# Nanobody edits at an aromatic surface of UPF0225 protein JI739_15525

The site considered here, on the bacterial UPF0225 protein JI739_15525, mixes aromatic rings and aliphatic side chains with charged groups and hydroxyls. A binder must cover the nonpolar surface without stranding polar atoms away from water or a hydrogen-bond partner. All structures and outcomes below are computed predictions, and none is measured.

Target sequence: MPSDDSNDPCPCGRSDARARPLPFGRCCGPYLRGDAPAPDAEALMRSRYSAFVRQQPEYLLATWHPSTRPAQLQLEPGLRWLGLEVRRHRSLGADRAEVEFVARSRPRSGAAVRLHERSRFVREDGRWTYVDGDLS

Starting nanobody sequence: QLQLVESGGGLVQPGGSLRLSCEASGFTVSRSVMAWYRQAPGKQRELVAFILSSGSTYYADSVKGRFTISRDNAKNTVYLQMNSLRPEDTAIYYCAKLPSGGPVLIVDYWGKGTPVTVSS

The two are predicted to dock like this:
Amino acid sequence: MPSDDSNDPCPCGRSDARARPLPFGRCCGPYLRGDAPAPDAEALMRSRYSAFVRQQPEYLLATWHPSTRPAQLQLEPGLRWLGLEVRRHRSLGADRAEVEFVARSRPRSGAAVRLHERSRFVREDGRWTYVDGDLS
Amino acid sequence: QLQLVESGGGLVQPGGSLRLSCEASGFTVSRSVMAWYRQAPGKQRELVAFILSSGSTYYADSVKGRFTISRDNAKNTVYLQMNSLRPEDTAIYYCAKLPSGGPVLIVDYWGKGTPVTVSS
Repeated sequence: MPSDDSNDPCPCGRSDARARPLPFGRCCGPYLRGDAPAPDAEALMRSRYSAFVRQQPEYLLATWHPSTRPAQLQLEPGLRWLGLEVRRHRSLGADRAEVEFVARSRPRSGAAVRLHERSRFVREDGRWTYVDGDLS
Repeated sequence: QLQLVESGGGLVQPGGSLRLSCEASGFTVSRSVMAWYRQAPGKQRELVAFILSSGSTYYADSVKGRFTISRDNAKNTVYLQMNSLRPEDTAIYYCAKLPSGGPVLIVDYWGKGTPVTVSS
């Protein structure tokens, strides 16, 4: 059974044409449940943000390219998610893309953390995966 | 193989100072997000400080102004200078590498930890 939070705003913050937040069940939810692969690099990146908010490390590992996948992944408890801003989505051909984003979170104690990354993605066998990125 | 080896912990009196070191192998610290976490007995592991590949730093409120994270790229080593130590800083301190990927803080590899005890 899908989660009852399908009507909540999607954590990734994607909006419809009227700038209204998309519900989780019509945004990242299907990808996190495994109903469909993310259709492009931006959708994948947004779904990975949502997986972190929802504490789904299996999805993060499964969508990491094998060449860069970490051996282990421990999510930090107590982080509060402040938002995701996608700044740029650049196609580099049919099977390569970059997505530039800013993500903000607040640890249990301390100042909000701003992570700015230009992330690289590849598509193999019809499936997009995250490779790595440049932090700034 | 990736390794993180912490050192420099020990027993120190309140008001004292310690410098922790984290020597990395198998990757380049200057191209990663590196962090210090700590875990006091019976508590969850908590973020203390981190340094981005850009050199930008962040600190937990409880240590800001007292602790300084830094790195020496030639030695592939990250440091935590801890000044004005208090009994509540007593914990095992862990060095951590965070992946460059992902929009939020997640830990990729942990060090073995180095204990710090602040008491009379």

Numbering is sequential along each chain and follows no antibody scheme. Edited residues belong to the nanobody, and their contact partners to the target. Each candidate derives from, and is compared with, the working design, the best so far.

## Isoleucine in place of Phe50, tryptophan in place of Ser53

In CDR2, Phe50 rests against target Val113, while Ser53 grazes Leu135. With these edits the modelled interface deteriorates. No reliable binding arrangement emerges, so contacts cannot explain the loss.

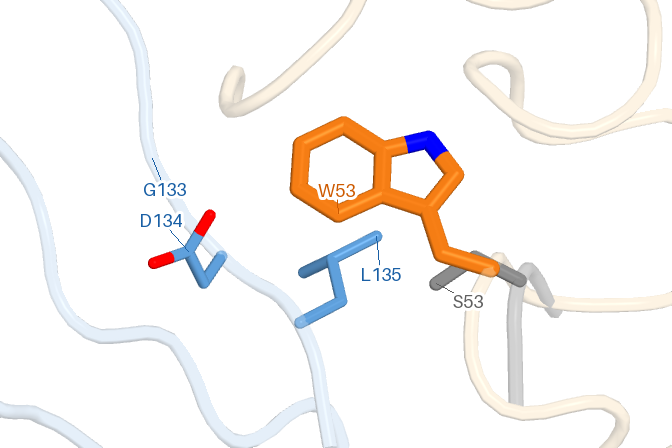
Tryptophan (orange) in place of Ser53 (gray), with target Gly133, Asp134 and Leu135 (blue). Each close-up shows one of several predicted models, with close polar atoms joined by dashes; the text follows the consensus of the predictions, so the two can differ.

## Isoleucine in place of Pro99

Pro99, in CDR3, lies against target Trp64. The modelled interface improves greatly, and this candidate becomes the working design. Ile99 reaches both Trp64 and Pro70. Binder Ser100 gains hydrogen bonds to target Glu117 and Tyr130, and binder Gly101 switches its backbone bond from Tyr130 to Arg48. Isoleucine probably adds nonpolar coverage while freeing the backbone from proline's ring.

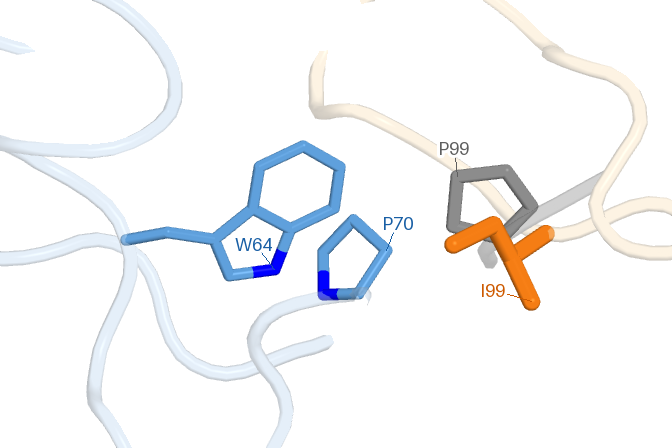
Isoleucine in place of Pro99, with target Trp64 and Pro70.

## Valine in place of Ile99, arginine in place of Ser100

Ile99 touches target Trp64 and Pro70, and Ser100 hydrogen-bonds to Glu117 and Tyr130. This candidate is far less likely to bind, by the model. Valine keeps both partners, but arginine trades serine's bonds for contact with Leu135, which seems the likelier cause.

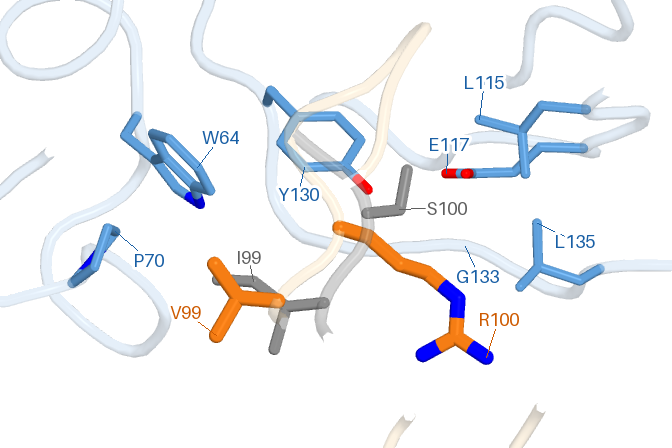
Valine in place of Ile99 and arginine in place of Ser100, with target Trp64, Glu117 and Leu135.

## Glutamate in place of Gly102, glycine in place of Pro103

Further along CDR3, the Gly102 backbone bonds to target Arg48, and Pro103 nestles among Met45, Arg48, Tyr49, Phe52, Leu84 and Phe101. The modelled interface holds about level, and neither edit is kept. Glu102 forms a salt bridge with Arg48 and meets Phe101, Phe121 and Tyr130, while Gly103 makes only glancing contacts and binder Gly101 loses its Arg48 bond. Gains and losses may cancel.

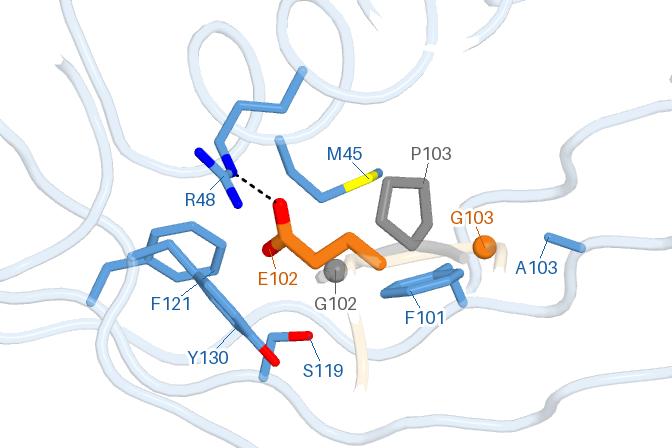
Glutamate in place of Gly102 and glycine in place of Pro103, with target Arg48, Phe101 and Tyr130.

## Tryptophan in place of Ile99

Ile99 spans target Trp64 and Pro70. With tryptophan, the modelled interface deteriorates. The indole touches Thr68 and Pro70 but leaves Trp64, suggesting that it is too bulky to sit where isoleucine does.

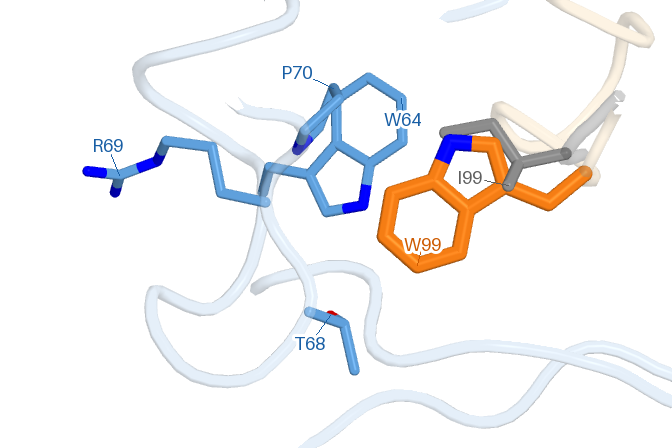
Tryptophan in place of Ile99, with target Trp64, Thr68 and Pro70.

## Valine in place of Gly101, leucine in place of Pro103

Gly101 bonds through its backbone to target Arg48, and Pro103 occupies the pocket around Tyr49. The model makes binding much less likely. Val101 keeps the bond and meets Phe52 and Trp64, while binder Ile106 loses Trp64. Leu103 gains Trp81 but loses Met45 and Leu84. Together, the larger side chains may crowd the loop.

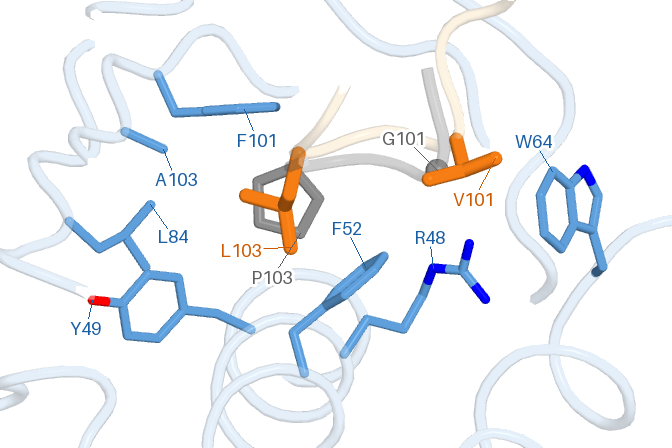
Valine in place of Gly101 and leucine in place of Pro103, with target Arg48, Tyr49 and Trp64.

## Asparagine in place of Ser32, serine in place of Pro103

Ser32, in CDR1, has no stable partner, whereas Pro103 contacts much of the target's Tyr49 pocket. The modelled interface improves, and both edits enter the working design. Asn32 also lacks a stable partner, Ser103 touches Tyr49 and Phe52, and binder Gly102 gains a backbone bond to Tyr130. A more flexible loop may allow that bond, although neither edit is tested alone.

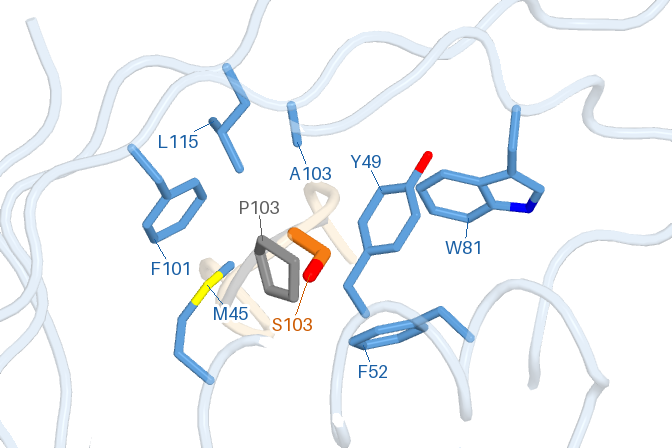
Serine in place of Pro103, with target Tyr49, Phe52 and Trp81.

## Histidine in place of Gly101, tryptophan in place of Val104

Gly101 bonds to target Arg48, and Val104 sits against Phe52 and Trp81. The modelled interface deteriorates sharply. His101 exchanges its bond for contact with Trp64 and Tyr130, while Trp104 only brushes Leu79, Trp81 and Leu115. The nanobody shifts and loses hydrogen bonds to Ala111 and Glu117, perhaps because the rings do not fit.

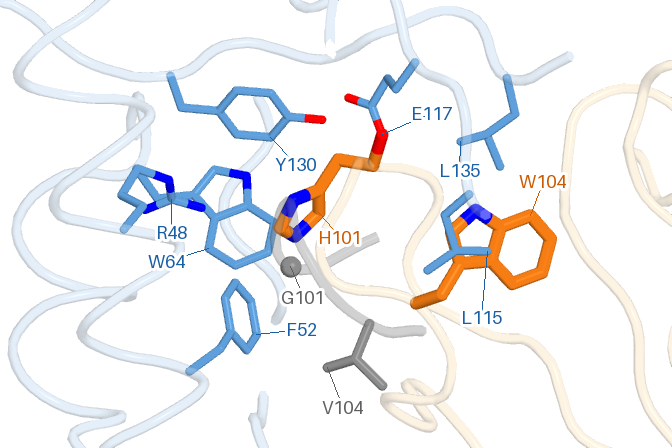
Histidine in place of Gly101 and tryptophan in place of Val104, with the old binder overlaid on the new pose and target Arg48, Trp64 and Tyr130.

## Proline in place of Tyr58, arginine in place of Ser103

Tyr58, in CDR2, covers target Ala111 and Val113 and bonds to the Ala111 backbone; Ser103 touches Tyr49 and Phe52. Binding becomes far less likely, by the model. The nanobody moves, Pro58 retains only Val113, and Arg103 lies against Tyr49, Leu84 and Phe101. Both the lost bond and a charge in nonpolar surroundings could contribute.

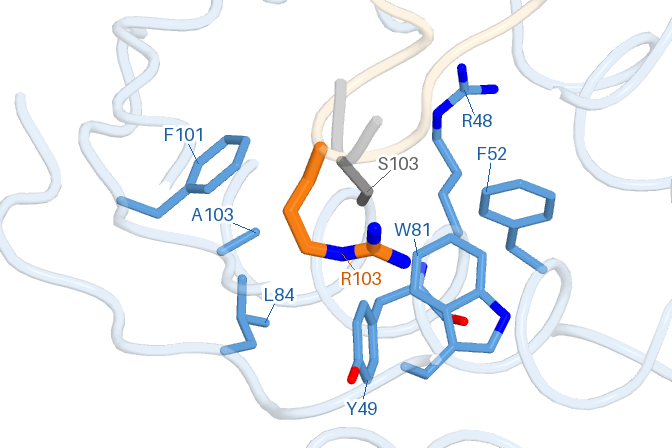
Arginine in place of Ser103, with target Tyr49, Leu84 and Phe101.

## Aspartate in place of Ser103, isoleucine in place of Val104

Ser103 and Val104 together cover target Tyr49, Phe52 and Trp81. The modelled interface deteriorates. Asp103 adds Trp81 and target Ala103, and Ile104 adds Leu79, but binder Ile99 loses Trp64. The cost of burying a carboxylate may outweigh the extra packing.

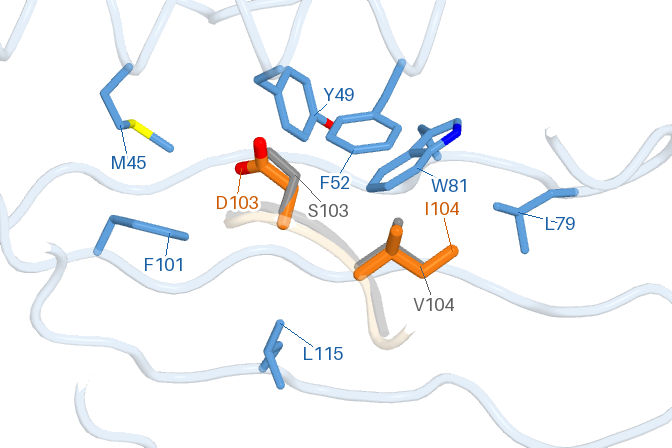
Aspartate in place of Ser103 and isoleucine in place of Val104, with target Tyr49, Phe52, Leu79 and Trp81.

## Isoleucine in place of Ser103

Ser103 rests on target Tyr49 and Phe52. This single edit leaves the candidate much less likely to bind, by the model. Isoleucine keeps both partners and adds Met45, Trp81 and Phe101, so the contacts do not explain the result. Its branched side chain might strain the loop.

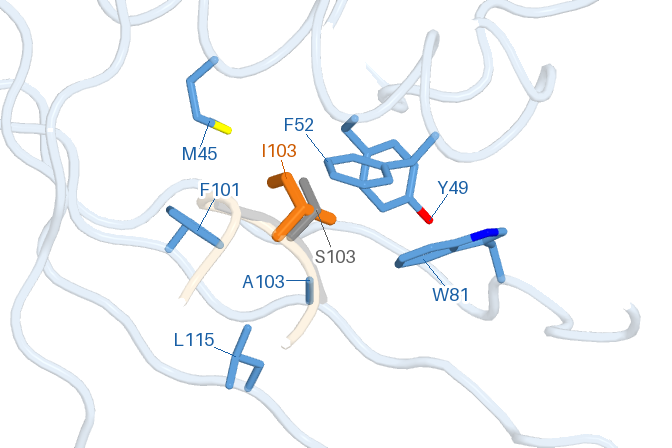
Isoleucine in place of Ser103, with target Met45, Tyr49, Phe52 and Trp81.

## Aspartate in place of Gly101

Gly101 offers target Arg48 a backbone hydrogen bond. With aspartate, the modelled interface deteriorates severely. The bond survives, but Asp101 lies against Phe52 and Trp64 and forms no salt bridge. Binder Ser100 loses a Tyr130 bond, Ser103 loses Phe52, and Ile106 loses Trp64. A side chain here probably displaces its neighbours.

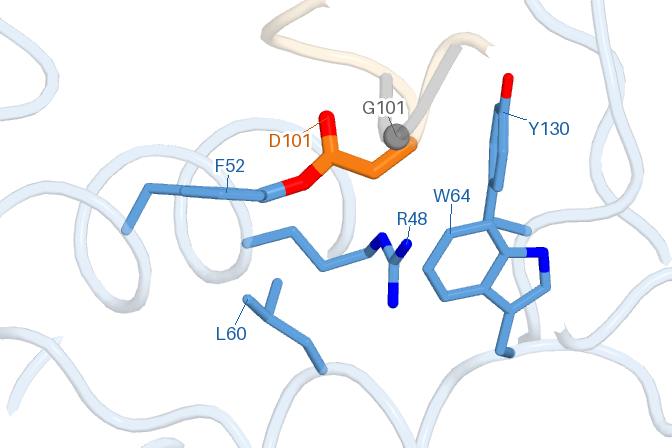
Aspartate in place of Gly101, with target Arg48, Phe52 and Trp64.

## Glycine in place of Ser100, leucine in place of Gly102

Both original residues hydrogen-bond to target Tyr130, and Ser100 also to Glu117. By the model, this candidate is far less likely to bind. Gly100 merely skims Leu135, while Leu102 enters the aromatic pocket and binder Ser103 loses Tyr49. The nanobody shifts, and its backbone at 101 and 102 now bonds to Glu117. This rearrangement apparently cannot replace the original network.

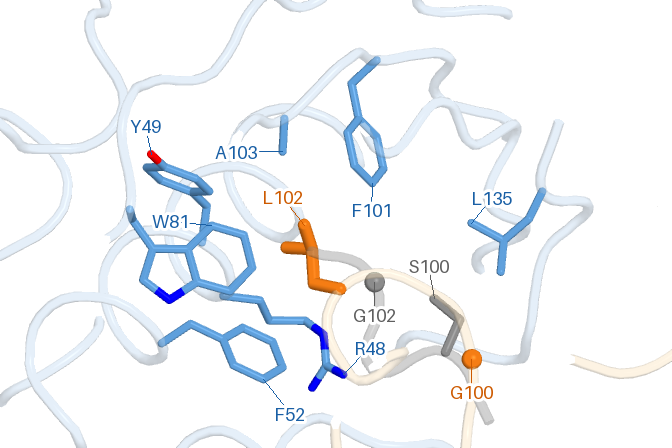
Glycine in place of Ser100 and leucine in place of Gly102, with target Tyr49, Phe52 and Leu135.

## Leucine in place of Gly101, arginine in place of Ile106

Gly101 bonds to target Arg48, while Ile106, also in CDR3, covers Phe52, Trp64 and Leu73. The modelled interface deteriorates. Leu101 keeps the bond and takes over that patch, and Arg106 bonds to the Gln72 backbone. Binder Ile99 loses both partners and Ser100 its backbone bond to Tyr130, which may account for the decline.

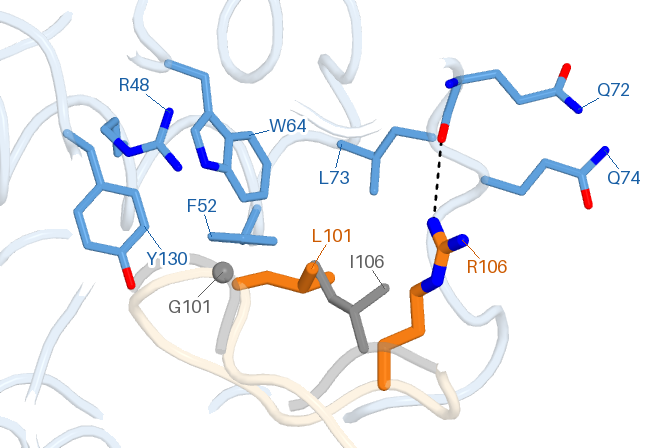
Leucine in place of Gly101 and arginine in place of Ile106, with target Phe52, Trp64, Gln72 and Leu73.

## Phenylalanine in place of Tyr58, leucine in place of Ser100

The Tyr58 hydroxyl bonds to target Ala111, and that of Ser100 to Glu117 and Tyr130. A large deterioration of the modelled interface follows. Phe58 scarcely reaches Val113; Leu100 touches Glu117, Gly133 and Leu135 but keeps only its backbone bond to Tyr130. Either missing hydroxyl, or both, could be responsible.

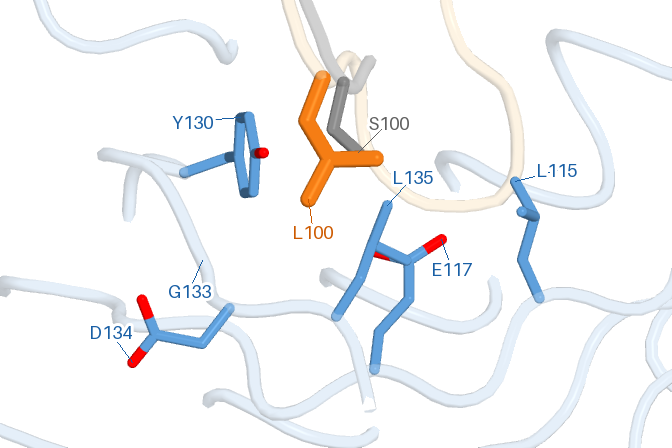
Leucine in place of Ser100, with target Glu117, Tyr130 and Leu135.

## Phenylalanine in place of both Ser103 and Val104

Ser103 meets target Tyr49 and Phe52, and Val104 meets Phe52 and Trp81. The candidate is less likely to bind, by the model. Phe103 contacts the pocket broadly, while Phe104 leaves Trp81 for Leu60 and Trp64. Binder Ile99 and Ile106 both lose Trp64, suggesting that the new rings displace useful packing.

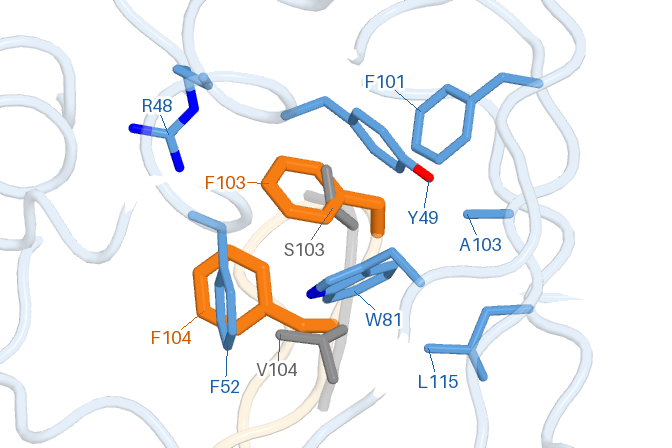
Phenylalanine in place of Ser103 and Val104, with target Tyr49, Phe52 and Trp81.

## What the target asks of a binder

The best design carries asparagine in place of Ser32, isoleucine in place of Pro99 and serine in place of Pro103. Its interface is confidently predicted, and by the model it is far more likely to bind than the starting nanobody.

Final sequence: QLQLVESGGGLVQPGGSLRLSCEASGFTVSRNVMAWYRQAPGKQRELVAFILSSGSTYYADSVKGRFTISRDNAKNTVYLQMNSLRPEDTAIYYCAKLISGGSVLIVDYWGKGTPVTVSS

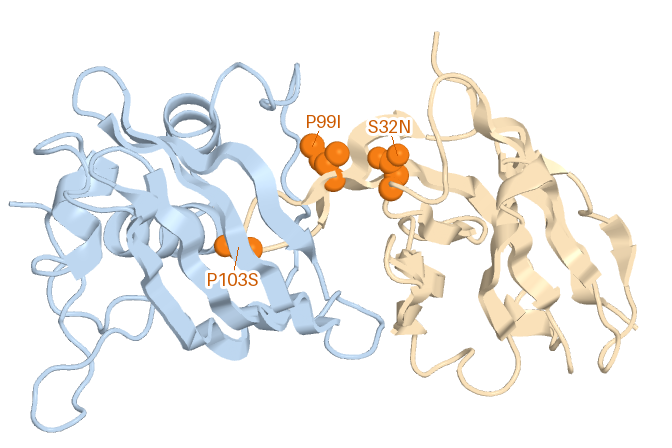
The final complex, with the target pale blue, the binder pale orange and the edited side chains as orange spheres.

The predictions favor an interface carried by CDR3, with medium-sized aliphatic side chains on nonpolar patches: Ile99 on target Trp64 and Pro70, Val104 on Phe52 and Trp81, Leu105 on Leu115, and Ile106 on Phe52, Trp64 and Leu73. Outside this loop, binder Phe50 and Tyr58 cover target Val113, and the tyrosine hydroxyl bonds to Ala111.

At the loop's centre, the predictions favor small residues: Ser100 bonding to target Glu117 and Tyr130, Gly101 and Gly102 presenting backbone to Arg48 and Tyr130, and Ser103 beside Tyr49 and Phe52. They disfavor a side chain at binder position 101, tryptophan at 99 and isoleucine at 103. With less certainty, because the edits come in pairs, they also disfavor charge at 103, aromatic bulk at 104 and loss of the hydroxyls at 58 and 100. Added contacts tend not to help when they displace the loop's existing bonds and packing.